# A nanobody against a Spiruromorpha CAP-Gly protein

The starting design is a 125-residue nanobody modelled against a CAP-Gly domain-containing protein from Spiruromorpha. All structures and effects here come from computation, not experiment.

Target sequence: MIQASNEGELISKRDIGKKVIVGRVGSGTLMYVGPVEGKTGIFCGIELDRPEGKHDGTYQGIAYFHCAPQHGIFAPSYKVELLQQVPISVKREESSKKFYN

Starting nanobody: QVQLVESGGGVVQPGRSLRLSCAASGSISSFQRMGWYRQAPGKQRELVASIFIASDITNYADSVKGRFTISRDNSKNTMYLQMNSLKPEDTAVYYCYAFRILSEIEGRINGKVYWGQGTQVTVSS

A model of the two together, with the target as the first chain:
């Protein structure tokens, strides 16, 4: 139902390495942003803080990233939110309004 | 094929420092992420520190934050782990690792993980 223009909640590749919260799963580190073989749409690969995931960054024979066993998960990008962290040199308040460019 | 070789491990007293090195046989600028895991006897291997090569974003386990620092020197193709204020709980085999995307064609990823052989760190009186 919702279009892929939900810009306030979208994650991009430039956010890789930042801390995130995944919906009903928990917090972790953003490891990957992009397509996943066999899935439709853009996914985030996350290294969860707790061993509540499903893989180690390799999914169906393809290594998208690496993490400890059972710490890896893929979630649709719209279910992933950045934890608020202020970079040391934040100067503009609207620099990250758009997800896709 | 890339090889990773750790060095710098040893036996030290609590409160002392060690610096671990991880030398790569190829350019480290081609990796997406490098880092250190450790494994103590009877425990699972755990992430200690990592660095995302393109952004220099670093991450640390809570147990080492403020005491350990990860860094790199691209000209020497080497990553470092400076370990200050060492505690007996830091005793483990430390492994460097790296992840590289070998190809990304039309959205298809082909990535690979590389591991070092490990270096022992023992903190005891």
């Amino acid at each position: 139902m919702i279009q892929a223009s939900n810009e306030g909640e979208l994650i991009s590749k430039r956010d890789i390495g930042k801390k995130v919260i995944v919906g009903r799963v928990g917090s972790g580190t953003l490891m990957y942003v992009g397509p996943v073989e066999g899935k439709t749409g853009i996914f985030c690969g996350i290294e969860l803080d707790r061993p509540e995931g499903k893989h180690d960054g390799t999914y169906q024979g393809i290594a998208y990233f690496h993490c400890a066993p059972q710490h890896g998960i893929f979630a649709p990008s719209y279910k992933v939110e950045l934890l608020q962290q202020v970079p040391i040199s934040v100067k503009r308040e609207e620099s990250s309004k758009k997800f896709y460019n | 094929q890339v090889q990773l070789v750790e060095s710098g491990g040893g036996v030290v007293q609590p409160g002392r420092s060690l610096r671990l090195s991880c030398a790569a046989s190829g350019s480290i600028s081609s990796f997406q992420r490098m880092g250190w895991y450790r494994q103590a006897p009877g425990k699972q291997r755990e992430l200690v520190a990592s660095i995302f090569i393109a952004s220099d974003i670093t991450n640390y386990a809570d147990s080492v934050k403020g005491r350990f620092t990860i860094s790199r020197d691209n000209s020497k193709n080497t990553m470092y782990l400076q370990m200050n204020s060492l505690k007996p709980e830091d005793t483990a085999v430390y492994y460097c690792y790296a992840f590289r995307i070998l190809s990304e064609i039309e959205g298809r990823i082909n990535g690979k993980v590389y591991w070092g052989q490990g270096t022992q760190v023992t903190v005891s009186s």

Numbering is sequential along each chain. The nanobody's CDR1 reaches target M31 and E47, CDR2 covers the patch around target G17, and CDR3 runs along target A63 to H66, with framework residues also meeting H66. Each variant is built on and compared with the current lead, initially this design. Mutations always refer to the nanobody.

## CDR1 and the aromatic contacts

Q: How would predicted binding shift with R33K and I109M?

A: It would probably weaken sharply. R33 in CDR1 lies against target M31, forms a salt bridge with E47 and hydrogen-bonds to the H66 backbone. I109 in CDR3 meets target Y32 and Y64. Lysine keeps the charge but may not reproduce arginine's bonds, though the variant's placement is too uncertain to tell.

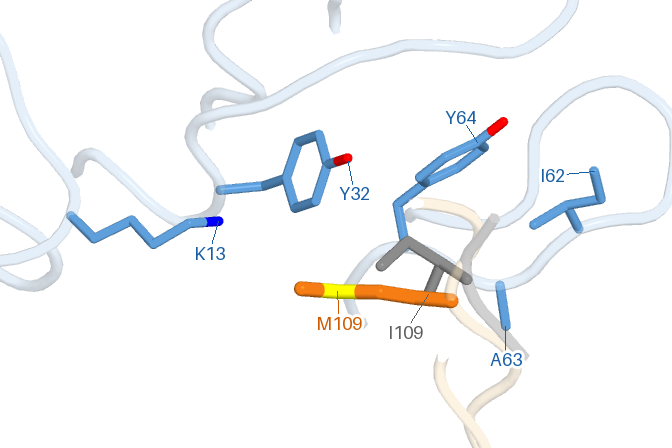
I109M near target Y32 and Y64, with the old side chain gray, the new one orange and the target blue. Only one of the repeated predictions is pictured each time, with dashes for its possible hydrogen bonds; the description keeps to bonds found in a majority of the models.

Q: Would R33D with F99R be expected to raise or lower binding?

A: Lower it greatly, and no reliable arrangement emerges. Aspartate would bring a like charge toward target E47, while arginine replaces a CDR3 ring nestled against target A63, Y64 and F65. Either could be costly.

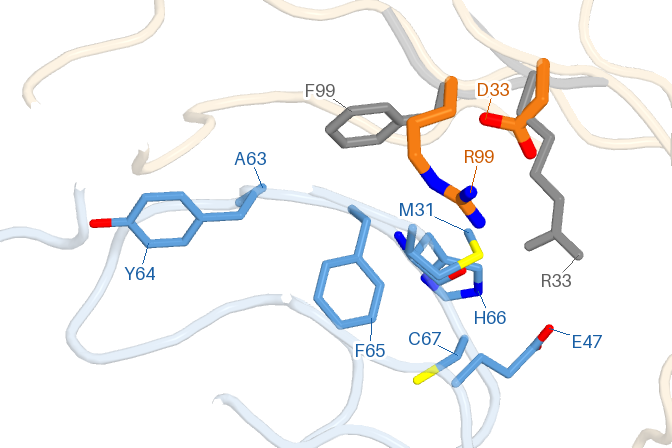
F99R and R33D overlaid on the earlier pose, near target M31, E47 and Y64.

Q: Would I regret ordering F52T with F99W?

A: Probably; predicted binding is far worse. F52 in CDR2 spans target I16, G17, T29 and M31. Threonine may be too small for that patch and tryptophan too bulky at 99, but the model cannot settle on a complex.

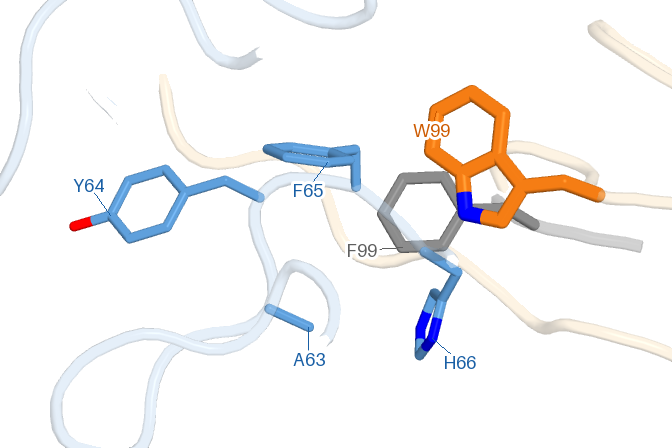
F99W beside target A63 through H66.

Q: Does the R33P, F99L variant lose or gain predicted affinity?

A: It is expected to lose a great deal. Proline cannot make arginine's bonds to target E47 and H66, and leucine offers no flat ring to target A63 through F65. The docking is again unresolved.

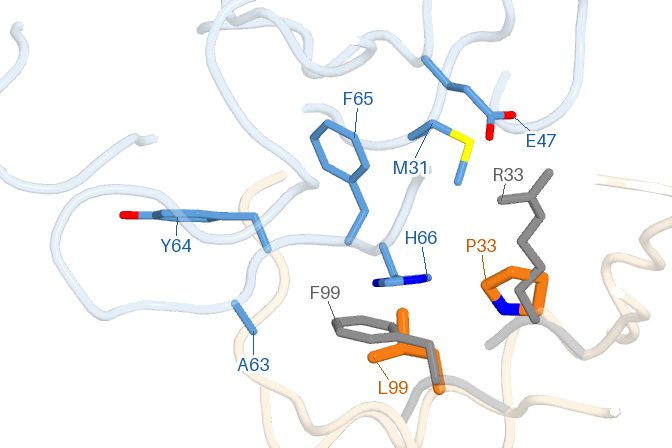
F99L and R33P overlaid on the earlier pose, near target M31, E47 and Y64.

## CDR2 and the sides of CDR3

Q: Should I prioritize I57K with V113T?

A: No; expected binding falls steeply, with no dependable placement. I57 in CDR2 rests on target G17, and V113 in CDR3 on target H66. Both become more polar, and the lysine might be repelled by nearby target K18.

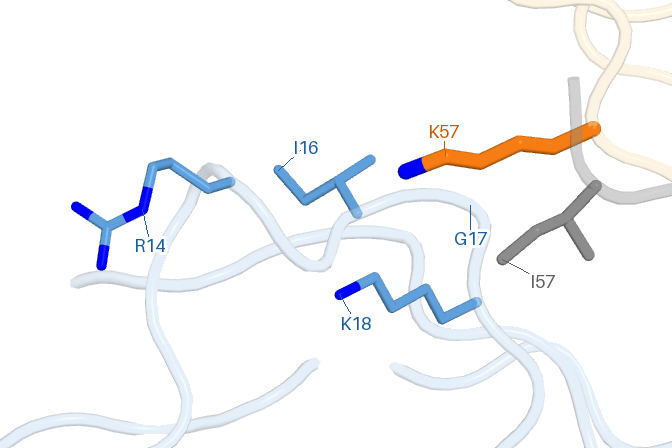
I57K near target G17 and K18.

Q: What would S55L and Y97L do to modelled binding?

A: They would likely weaken it. Position 55 in CDR2 only grazes target I16 before and after, and leucine at 97 in CDR3 still meets target H66, as tyrosine does. These contacts do not explain the decline.

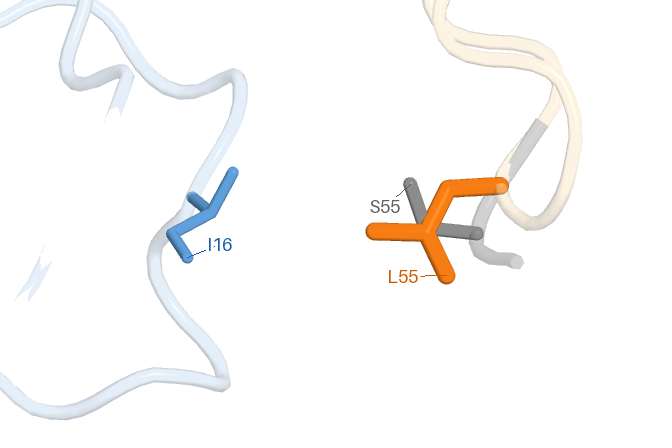
S55L beside target I16.

Q: Is F52T with N59T predicted to raise or lower binding?

A: Lower it substantially, most likely, and the orientation is uncertain. N59 in CDR2 only brushes target G17 and T29, so suspicion falls on losing the broad F52 contact, though neither mutation is tested alone.

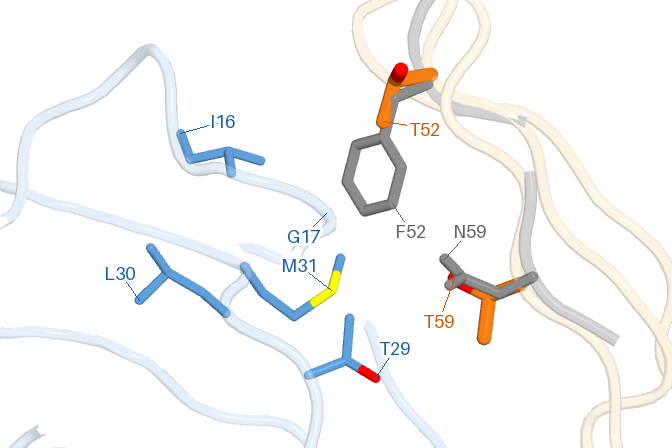
F52T and N59T near target I16, G17, T29 and M31.

Q: Would I regret ordering G111I with V113T?

A: Probably; modelled binding drops heavily, leaving no trustworthy complex. G111 in CDR3 makes a backbone-to-backbone hydrogen bond with target A63, a close approach that isoleucine could obstruct. Threonine also makes the contact with target H66 more polar.

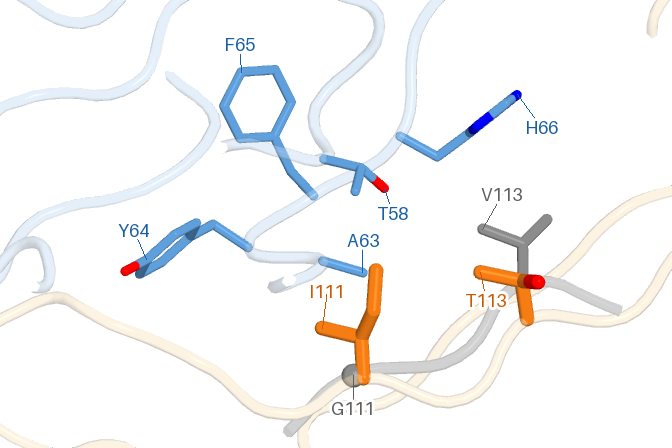
G111I and V113T overlaid on the earlier pose, near target A63 through H66.

Q: Is the G107L, I109P variant expected to lose or gain affinity?

A: It gains predicted affinity and becomes the current lead. In CDR3, leucine settles against target P35, which glycine only skims. Proline meets target I62 and Y64 instead of Y32 and Y64, and may stiffen the loop. N59 also gains a hydrogen bond to the target G17 backbone, so the credit cannot be assigned.

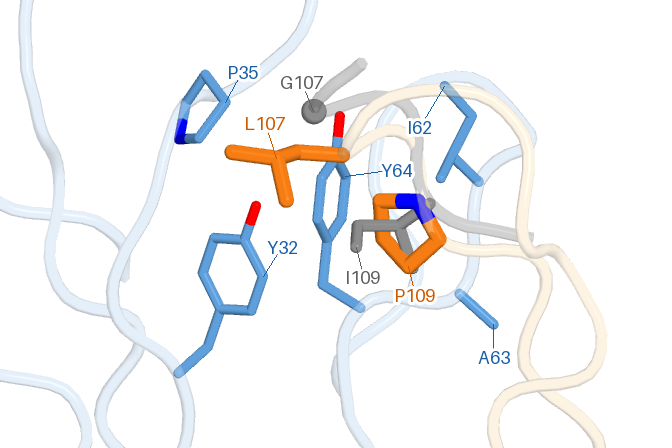
I109P and G107L near target Y32, P35, I62 and Y64.

Q: Should I prioritize F52L with Y97H?

A: No; predicted binding falls a long way. Leucine keeps target I16 and G17 but loses T29 and M31, and the N59 hydrogen bond disappears. Histidine still meets target H66, so reduced coverage by CDR2 is the likelier cause.

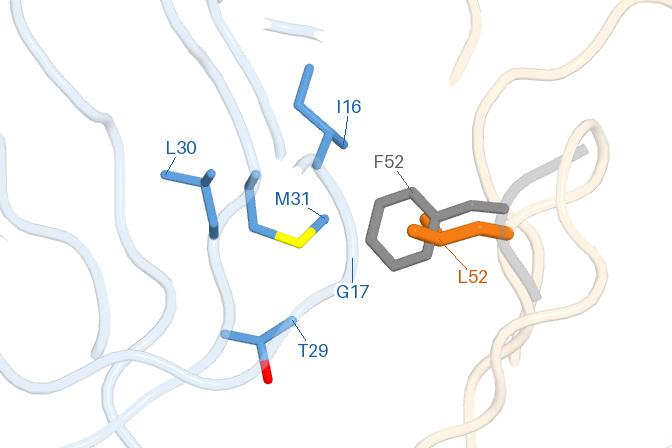
F52L near target I16, G17, T29 and M31.

Q: How would computed binding shift with F52V and F99W?

A: It would likely weaken drastically, and the model gives no firm placement. Valine probably covers too little of the target patch from I16 to M31, while tryptophan enlarges a ring that now touches target A63 through H66.

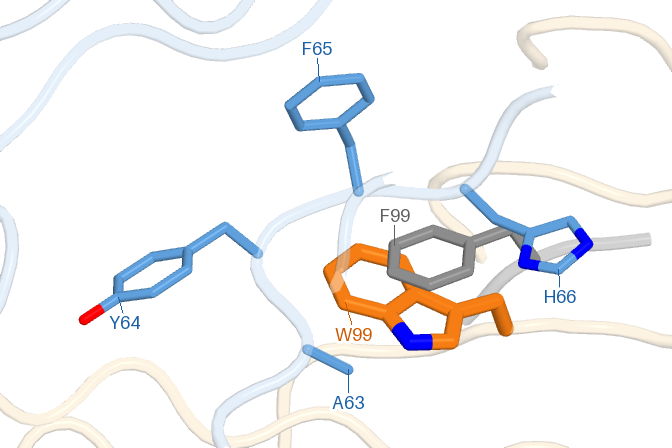
F99W against target A63, Y64, F65 and H66.

Q: Would I57D with F99Q be expected to raise or lower binding?

A: Lower it severely, most likely. I57 now touches target G17 and K18, and F99 lines target A63 through H66. Both replacements give up nonpolar surface, a plausible cost, although the variant's contacts cannot be determined.

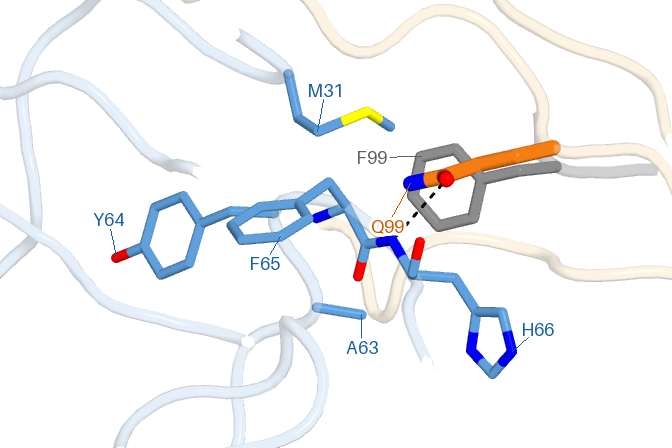
F99Q near target M31 and A63 through H66.

## The CDR3 loop and its surroundings

Q: Would I regret ordering A54S with P109I?

A: Not really; predicted binding is about unchanged, and the current lead stays. Position 54 in CDR2 makes no lasting contact either way. Isoleucine at 109 keeps target Y64 and trades I62 for Y32, apparently an even exchange.

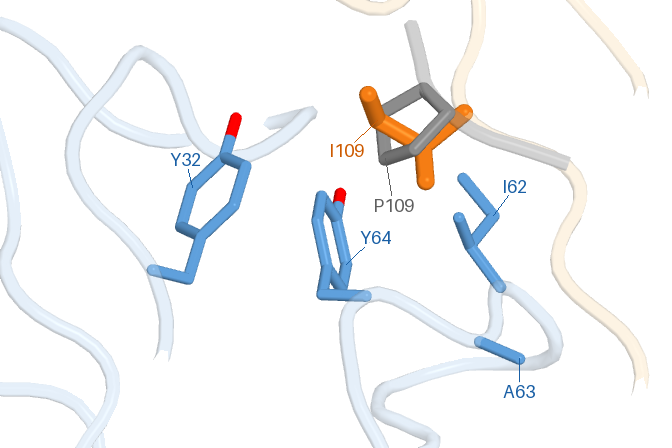
P109I near target Y32, I62 and Y64.

Q: Does the D56M, I101F variant lose or gain predicted affinity?

A: Neither, so it is not adopted. Position 56 in CDR2 stays clear of the target. In CDR3, I101 only brushes target A63 and Y64, whereas phenylalanine engages Y32 and Y64. Losing the N59 hydrogen bond and the P109 contact with target I62 may offset this.

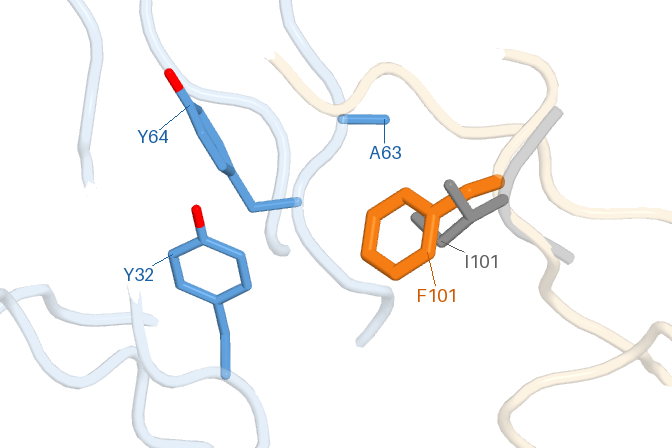
I101F near target Y32, A63 and Y64.

Q: Should I prioritize Y97N with E106A?

A: Yes; expected binding rises, and this becomes the current lead. Asparagine hydrogen-bonds to target H66, which tyrosine simply leans against. That bond may help, though E106A could contribute indirectly, even with no stable target contact at this CDR3 position before or after.

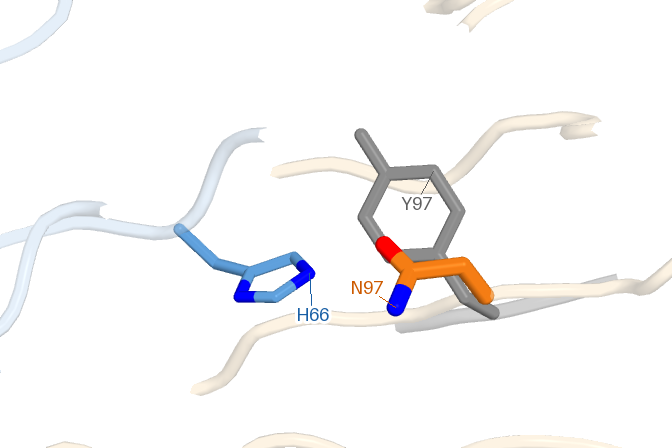
Y97N beside target H66.

Q: What would F99W and P109I do to predicted binding?

A: They would probably weaken it greatly. Tryptophan keeps target A63, F65 and H66 but loses Y64, while isoleucine again trades target I62 for Y32. Since P109I appeared harmless earlier, the larger ring is the main suspect.

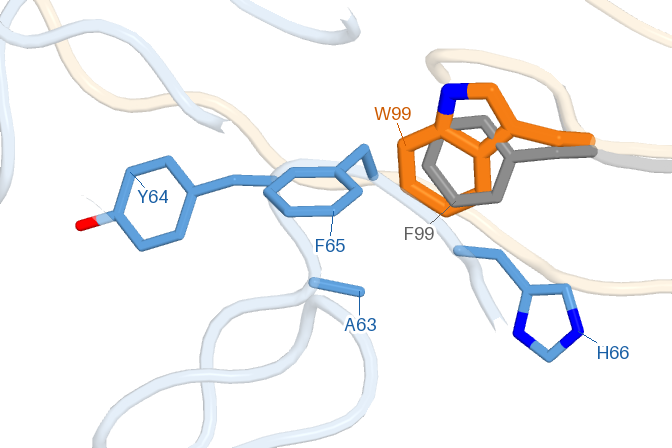
F99W alongside target A63 through H66.

Q: Is R108E with G111S predicted to raise or lower binding?

A: Lower it, most likely. R108 in CDR3 forms a salt bridge with target E37 and touches I62; glutamate does neither, perhaps through charge repulsion. G111 here only grazes target A63, and serine grazes A63 and F65. R33 and N97 also lose their hydrogen bonds to target H66, and F99 trades target A63 for M31.

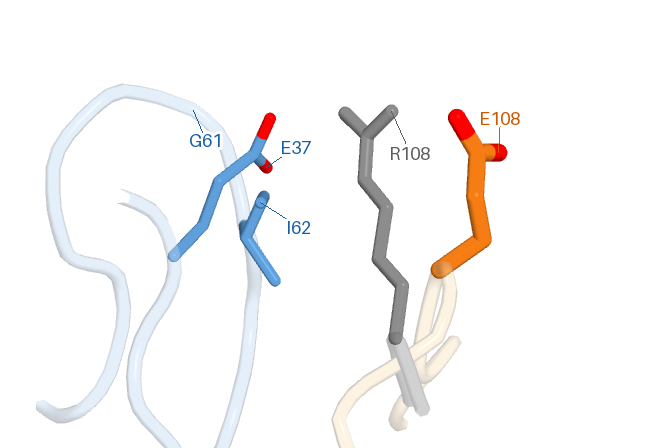
R108E near target E37 and I62.

Q: Would I regret ordering L107G with R108I?

A: No; predicted binding improves, and both mutations are kept. Isoleucine gives up the salt bridge but nestles among target P35, V36, E37, I62 and Y64. Glycine trades leucine's contact with target P35 for a backbone hydrogen bond to Y32. Together these seem to outweigh the lost charge pair.

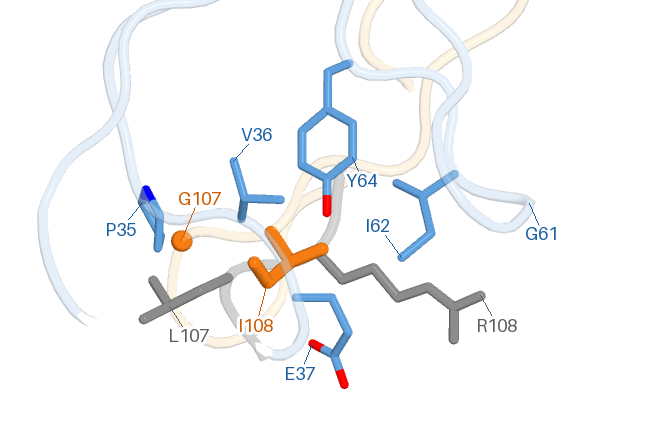
R108I and L107G near target P35, V36, E37, I62 and Y64.

## What this target wants

That last variant is the best overall, with far better predicted binding than the start and a confidently modelled interface. It carries Y97N, E106A, R108I and I109P, with glycine restored at 107.

Final nanobody: QVQLVESGGGVVQPGRSLRLSCAASGSISSFQRMGWYRQAPGKQRELVASIFIASDITNYADSVKGRFTISRDNSKNTMYLQMNSLKPEDTAVYYCNAFRILSEIAGIPNGKVYWGQGTQVTVSS

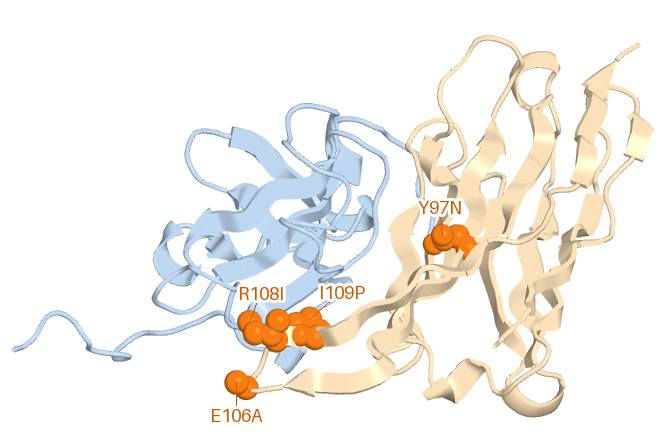
The final complex, with the target pale blue, the nanobody pale orange and side chains that differ from the start as orange spheres.

The predictions favor keeping three anchors: R33 for target E47 and the H66 backbone, F52 for the patch from target I16 to M31, and F99 for target A63 through H66. Every variant altering one fares far worse, although mutations always come in pairs. Around them, the models favor nonpolar I57 and V113, and glycine at 111 for a close backbone approach to target A63.

The predicted gains come from CDR3. The target surface around P35, I62 and Y64 appears to suit isoleucine at 108, flanked by G107 and a compact nonpolar residue at 109. Asparagine is favored at 97, though its bond to target H66 is not among the final contacts.

The models argue against shrinking F52, enlarging F99 or making it polar, adding a side chain at 111, and placing acidic residues opposite target E37 or E47.